# An antibody Fv against a Rickettsia lipoyl-binding domain

Our starting design was an antibody Fv that sat along a strand of its target and reached into the neighbouring loops. That target was the lipoyl-binding domain of the dihydrolipoyllysine-residue succinyltransferase component of the 2-oxoglutarate dehydrogenase complex from Rickettsia felis. Every structure and change in binding here was computed rather than measured.

Target: SVKIIVPSLGESVTEATIAKWYKKEGDPVKTDELLLEIETEKVTLEVNAPCDGTIGKISKTDGANVAVGEEIGEIN

Starting design: VH: EVQLVESGGGLVQPGGSLRLSCAASGFSVLDYALHWVRQAPGKGLEWVAYINARQHVRSYADSVKGRFTISADTSKNTAYLQMNSLRAEDTAVYYCARDLWMSKSAGDRHYWGQGTLVTVSS VL: DIQMTQSPSSLSASVGDRVTITCRASQSVDDYLAWYQQKPGKAPKLLIYSASSLYSGVPSRFSGSGSGTDFTLTISSLQPEDFATYYCQQYYYLPLTFGQGTKVEIK

Computed backbone of the complex, before any changes:
């Protein structure tokens, strides 16, 4: 499986909040399809699928505080 | 030599669509974030969108969110701006630029394209 | 969004003059501040990054100072090629935001 990881948010930002997931466990996804939005005081980013597959376990849900590099889900 | 060449601009009616292209050479679009920045005639500069293709992240100005989509085709080393539901206020020269946000290297901000004009008019 | 306010909006100066342009951010952008020069029909050209660092190939008569919210671009001795519009730009936050520009004209 491929891990869905919180991306780099810029030099000085180490954490973010999950604003909204647009997929749920079991959903099929294609590369570049929108998965979720994350936000900080500096930016709101859309995080897209790095590959084709099926959404597996979602470890962190809407509203969760997450760190850069943290696994938040997976694609099988 | 690093180059960014925009294309796809033109005249379009309100509500219409256009797709802009930003062909990159001298570097890989996987290695540097790309931005679209626009400038309405006689006005200042307004940031529009951002893509980091390697990290699969995008971001948009509120004025275009839901209407514009930034993307990249790494096999063609090209970024795109798909513009839907165009409005008169979208009329501008659209520039493609490399790595403007929180960049550690000044060289990354040196490279702007020459721009492509989008005119949205009845 | 971070508002960037430049002053003045325009100025007239003679070759050899010292020119000072200011830029104020609505909240701190640390030192993530760039200055650009733009001539009609051309893309902006980077002059200063990180508030005070001179970009490669830019003449030493250009200098920048400041941090946080208040920034200054100085041209120590204006040359004929320096007549242009100058923009500050913060790059700490997205959306990236630019000042409204300062047009420097021949007196």

Binder residues carry HC or LC, for heavy or light chain, and all others belong to the target. Numbering is sequential along each chain.

In CDR-H2, HC His56 and HC Arg58 paired backbone to backbone with target Asn48 and Glu46, while HC Ser59 and HC Tyr50 met Thr44 and Leu45. LC Leu94 continued the pairing at Lys42. CDR-H3 and CDR-L1 faced the target loop running from Leu9 to Glu11.

## HC S59D

The first step, HC S59D, made predicted binding far weaker. The serine had hydrogen-bonded to the backbone of target Thr44, and with aspartate the complex could not be placed reliably. A charge was probably hard to accommodate so close to the strand.

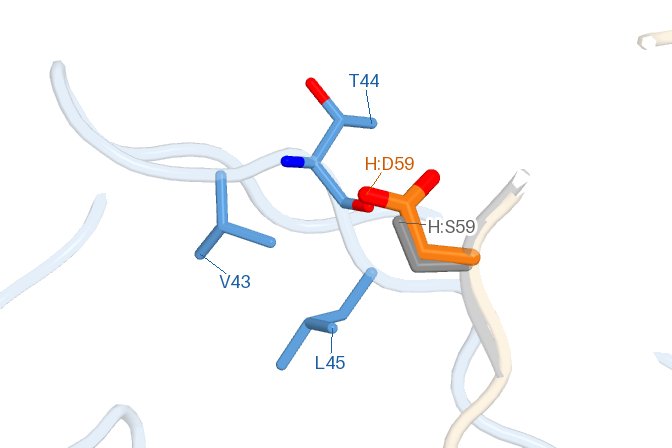
HC S59D overlaid on the earlier pose, with the old side chain gray, the new one orange, and target Val43, Thr44 and Leu45 blue. Here and below, any dashes link polar atoms that lie close in one sampled model; the discussion ignores those that don't recur across predictions.

## HC S59Y and LC Y32S

Combining HC S59Y with LC Y32S was expected to reduce affinity greatly. The original residues had hydrogen-bonded to the target's Thr44 backbone and Glu11, respectively, and no dependable pose emerged. Tyrosine may have crowded the strand, but neither substitution was tested alone.

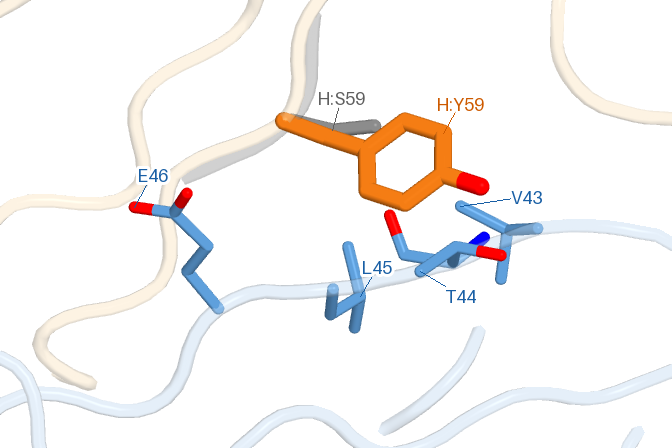
HC S59Y overlaid on the earlier pose, beside target Val43 to Glu46.

## HC R58F

With HC R58F, predicted binding fell sharply. The arginine had held target Glu46 through its backbone, which phenylalanine could in principle also do, yet the variant's placement was uncertain. That contact alone did not explain the loss.

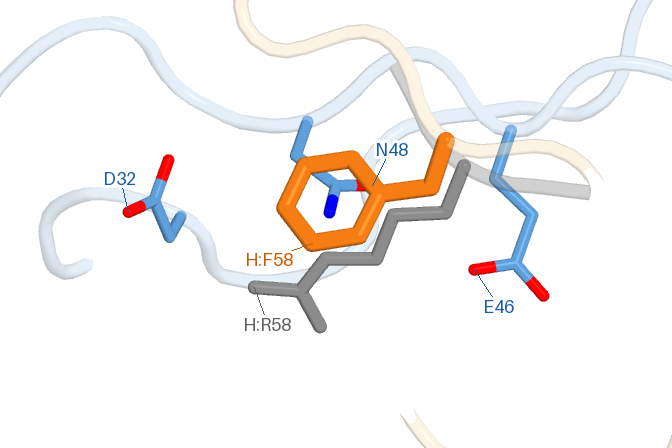
HC R58F with target Asp32, Glu46 and Asn48.

## LC Y32F

LC Y32F left predicted binding about the same, and was not kept. Removing the hydroxyl removed the hydrogen bond to target Glu11, and phenylalanine found no lasting contact. Elsewhere, HC Val57 gained packing against Leu45, while HC His56 lost a hydrogen bond to Asp32. The hydroxyl therefore appeared dispensable.

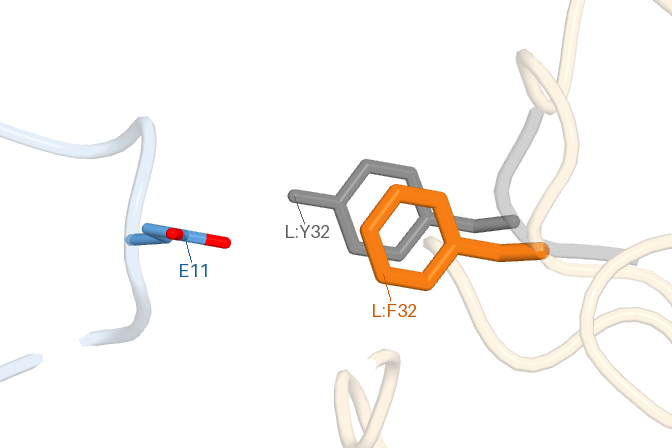
LC Y32F with target Glu11.

## HC S103L

Next came HC S103L, and predicted binding was much weaker. Serine had only grazed target Glu11, and leucine made no consistent contact, although HC Val57 again reached Leu45. These small shifts did not account for so large a drop.

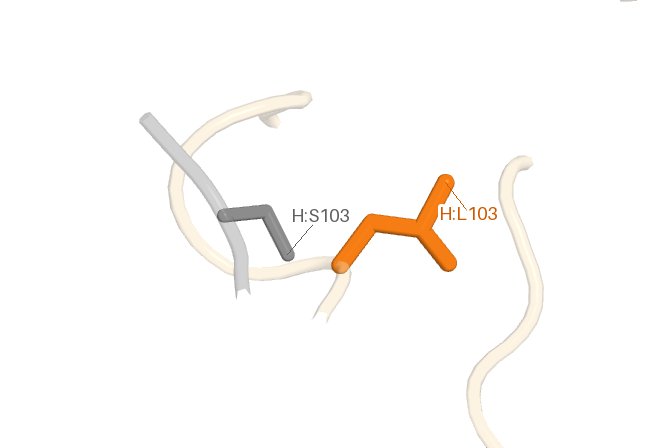
HC S103L, with no target residue near enough to draw.

## HC R58P

HC R58P was expected to reduce affinity severely. Proline lacks the amide hydrogen and restricts the backbone, so it plausibly disrupted pairing with target Glu46. No trustworthy pose confirmed this, however, and the phenylalanine result suggested that losing arginine mattered in itself.

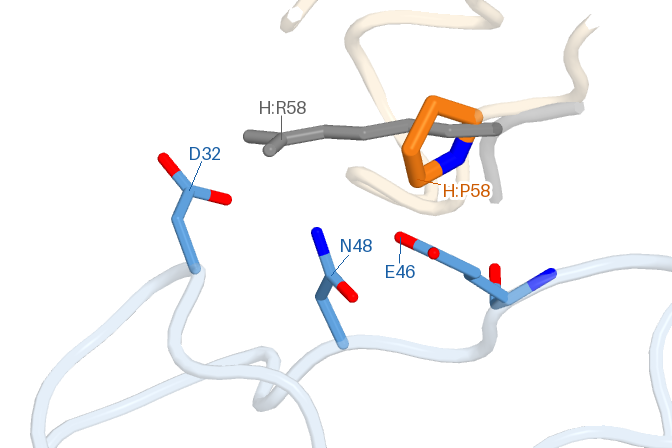
HC R58P overlaid on the earlier pose, near target Asp32, Glu46 and Asn48.

## HC Y50R

Predicted binding was far weaker after HC Y50R. The tyrosine had rested against target Leu45, whereas the variant had no well-defined binding mode. A flexible, charged side chain was presumably a poor partner for that hydrophobic surface.

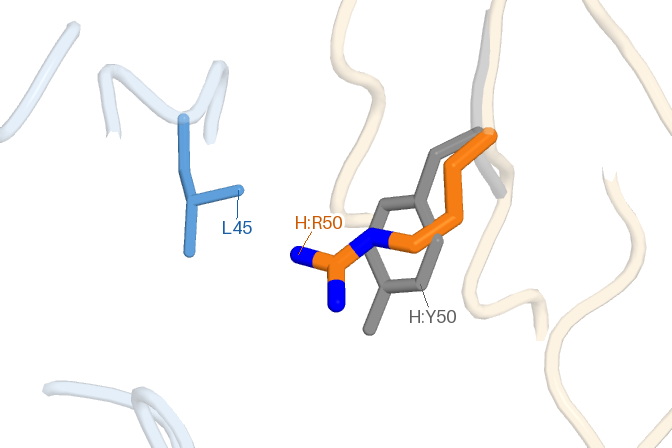
HC Y50R overlaid on the earlier pose, beside target Leu45.

## LC L94N

LC L94N brought a large loss in predicted binding. Leucine had paired with the backbone of target Lys42 and leaned on Val43; asparagine left the docking unresolved. Although similar in size, it probably could not replace the nonpolar packing.

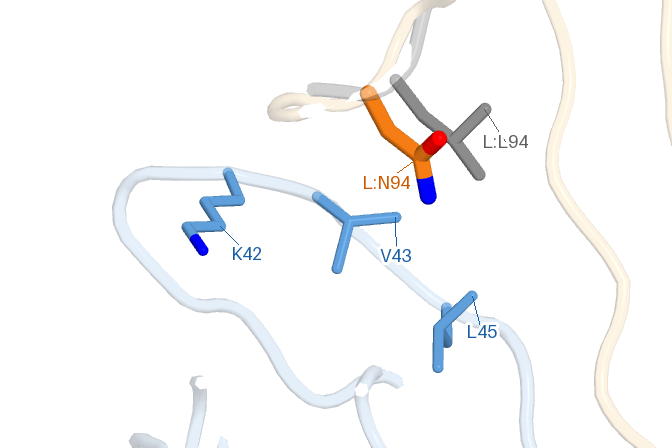
LC L94N overlaid on the earlier pose, with target Lys42, Val43 and Leu45.

## LC L94R

At the same position, LC L94R was also expected to reduce affinity greatly. Again there was no reliable complex to inspect. Arginine would put a positive charge beside target Val43 and Lys42, a likely mismatch where leucine had fitted.

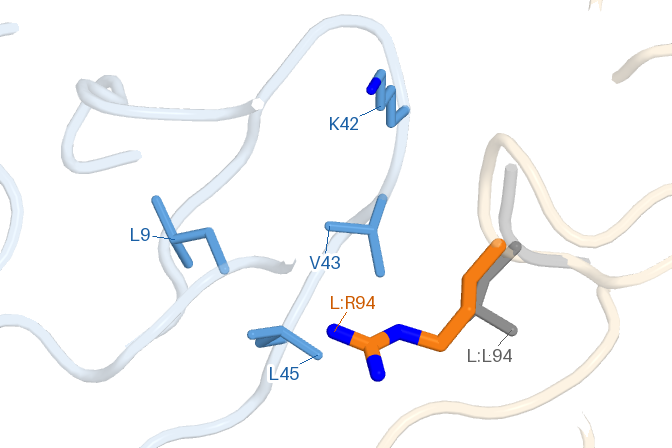
LC L94R overlaid on the earlier pose, with target Leu9, Lys42, Val43 and Leu45.

## HC S59I

HC S59I weakened predicted binding drastically. Isoleucine had no hydroxyl to offer the backbone of target Thr44, and the pose became uncertain. Taken with the aspartate and tyrosine variants, this suggested a site suited to a small, neutral hydrogen-bonding group.

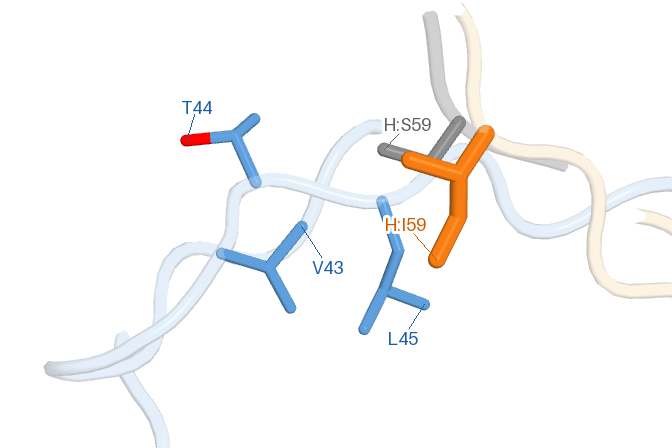
HC S59I with target Val43, Thr44 and Leu45.

## HC W101Y

With HC W101Y, predicted binding was weaker. Tryptophan had covered target Leu9 and Val43, while tyrosine only brushed them. The larger ring system seemed better able to span this hydrophobic patch between loop and strand.

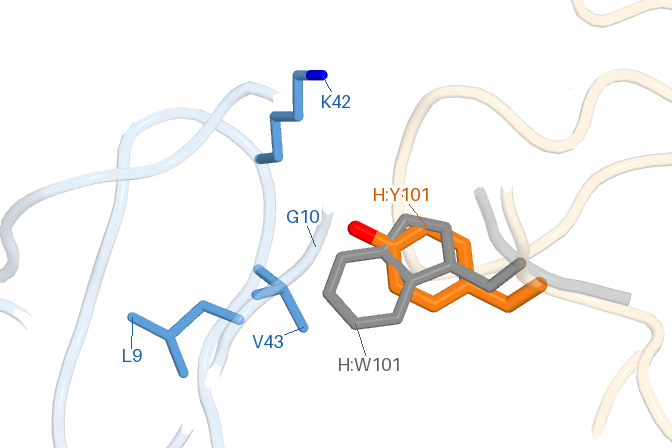
HC W101Y with target Leu9, Gly10, Lys42 and Val43.

## HC R58Q and LC Y32F

Together, HC R58Q and LC Y32F made predicted binding much weaker. Without a credible pose, the fate of their bonds to target Glu46 and Glu11 could not be examined. Since LC Y32F alone had changed little, glutamine was the likelier cause. The starting design remained the best design so far.

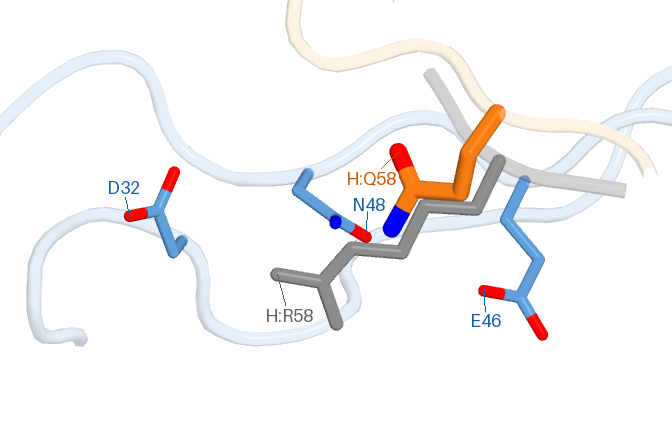
HC R58Q with target Asp32, Glu46 and Asn48.

## HC H56Y

HC H56Y was expected to enhance affinity, and gave the best design so far. Tyrosine retained the backbone bond to target Asn48 and the packing against Asn48 and Pro50. It gave up histidine's hydrogen bond to Asp32, which now formed a salt bridge with HC Arg58, while HC Val57 shifted from Val47 to Leu45. The gain may have come from this division of labour, with a ring covering the proline and arginine meeting the acid.

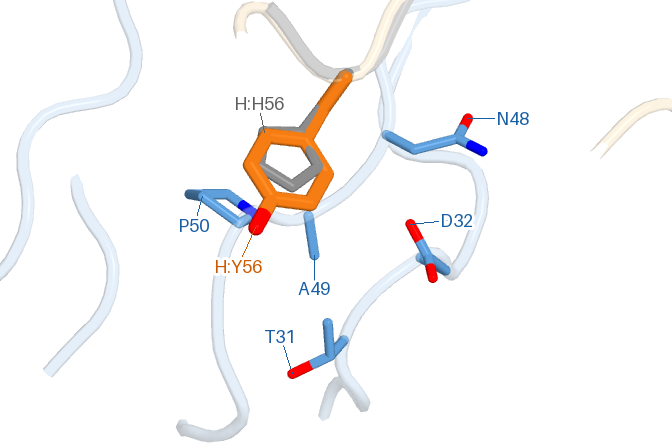
HC H56Y with target Asp32, Asn48, Ala49 and Pro50.

## HC N52D and HC M102G

On that background, HC N52D with HC M102G made predicted binding stronger, and both were carried forward. Neither residue at HC position 52 touched the target steadily. Methionine had lain against target Gly10 and Glu11, whereas glycine bonded backbone to backbone with Glu11. HC Lys104 added a backbone hydrogen bond to Glu11, and HC Trp101 reached Gly10. Glycine perhaps let CDR-H3 settle closer, although the effects of the two substitutions were not separated.

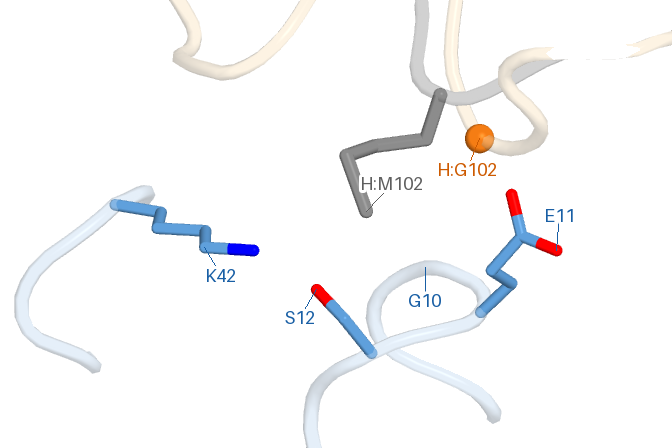
HC M102G with target Gly10, Glu11, Ser12 and Lys42.

## HC R109F

Against the best design so far, HC R109F left predicted binding far weaker. Neither side chain made steady contact with the target, yet the new bonds from HC Gly102 and HC Lys104 to Glu11 vanished, as did the contact of HC Trp101 with Gly10. The arginine may have supported the shape of CDR-H3 from behind.

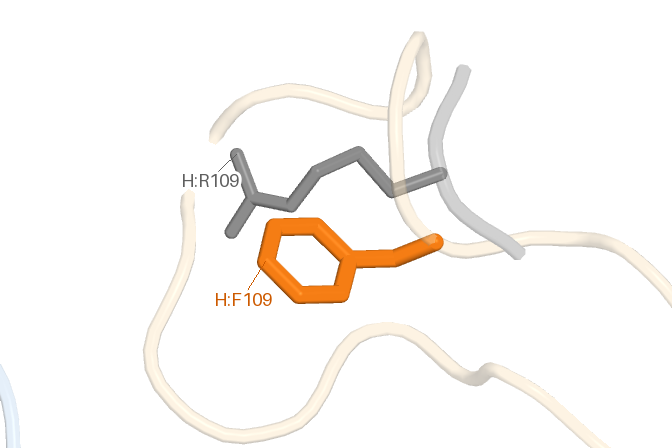
HC R109F, with no target residue close enough to show.

## LC Y92D

Predicted binding grew stronger with LC Y92D, which was kept. By this stage the tyrosine only rested against target Lys42. Aspartate preserved that contact, formed a salt bridge with the lysine and hydrogen-bonded to Ser12. A short acidic group apparently suited this polar corner better than a ring.

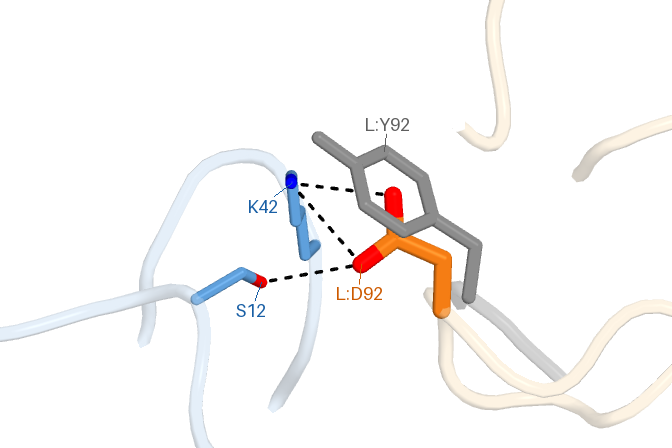
LC Y92D with target Ser12 and Lys42.

## LC L94V

LC L94V was expected to reduce affinity, so leucine stayed. Valine kept both the backbone bond to target Lys42 and the packing against Val43, leaving no lost contact to blame. Its shorter, beta-branched side chain may have filled the space less well.

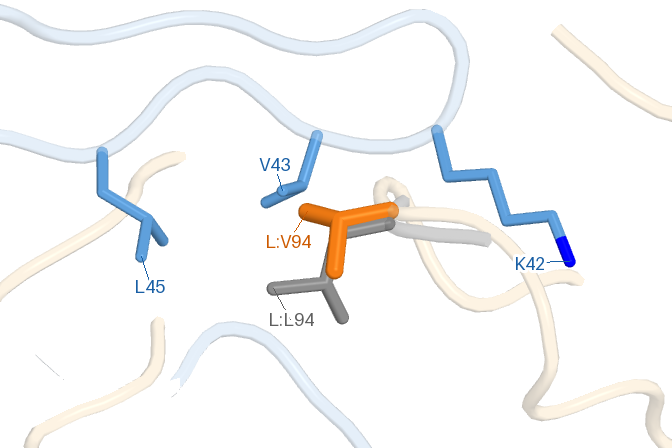
LC L94V with target Lys42, Val43 and Leu45.

## HC S103N

After HC S103N, predicted binding was essentially unchanged, and serine was retained. Serine now sat against target Glu11, while asparagine only skimmed it, suggesting that this packing contributed little.

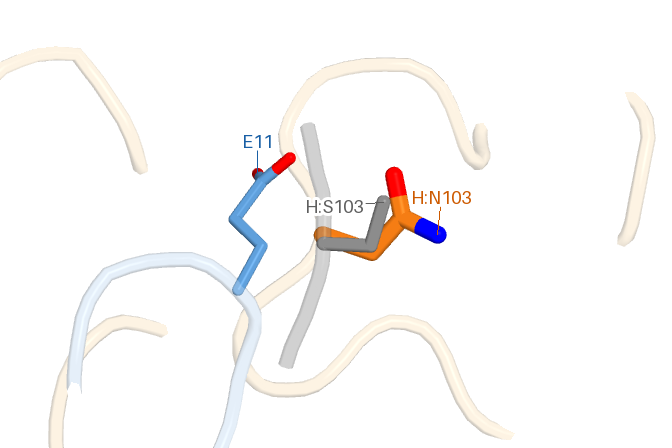
HC S103N with target Glu11.

## HC N52D, H56Y and M102G with LC Y92D

The best design overall carried these four substitutions. Its predicted binding was far stronger than that of the starting design, and its interface was modelled with confidence.

Final design: VH: EVQLVESGGGLVQPGGSLRLSCAASGFSVLDYALHWVRQAPGKGLEWVAYIDARQYVRSYADSVKGRFTISADTSKNTAYLQMNSLRAEDTAVYYCARDLWGSKSAGDRHYWGQGTLVTVSS VL: DIQMTQSPSSLSASVGDRVTITCRASQSVDDYLAWYQQKPGKAPKLLIYSASSLYSGVPSRFSGSGSGTDFTLTISSLQPEDFATYYCQQYDYLPLTFGQGTKVEIK

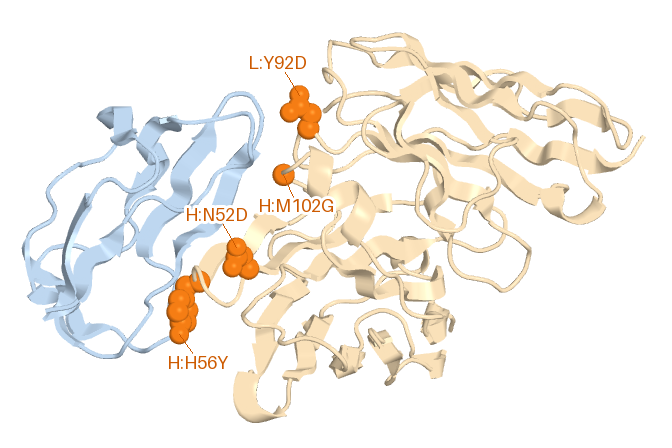
The final complex, with the target pale blue, the binder pale orange and the side chains that differ from the start as orange spheres.

## What this target wants from a binder

So what did the predictions favor? The foundation was backbone pairing, from HC positions 56 and 58 and LC position 94 to target Asn48, Glu46 and Lys42. Along it, they favored tyrosine at HC 56 over Pro50, arginine at HC 58 near Asp32, and a small serine at HC 59 beside Thr44. The target's hydrophobic Leu45, Leu9 and Val43 were best covered by HC Tyr50, HC Trp101 and LC Leu94.

At the loops, the predictions favored an acid at LC 92 for target Lys42 and Ser12, and a CDR-H3 backbone able to reach Glu11, seen with HC Gly102 alongside HC Asp52. They tolerated phenylalanine at LC 32 and asparagine at HC 103. They argued against bulk or charge at HC 59, polar or smaller replacements at the hydrophobic contacts, leucine at HC 103, and giving up HC Arg58. They also disfavored phenylalanine in place of HC Arg109, even though that position made no steady contact with the target.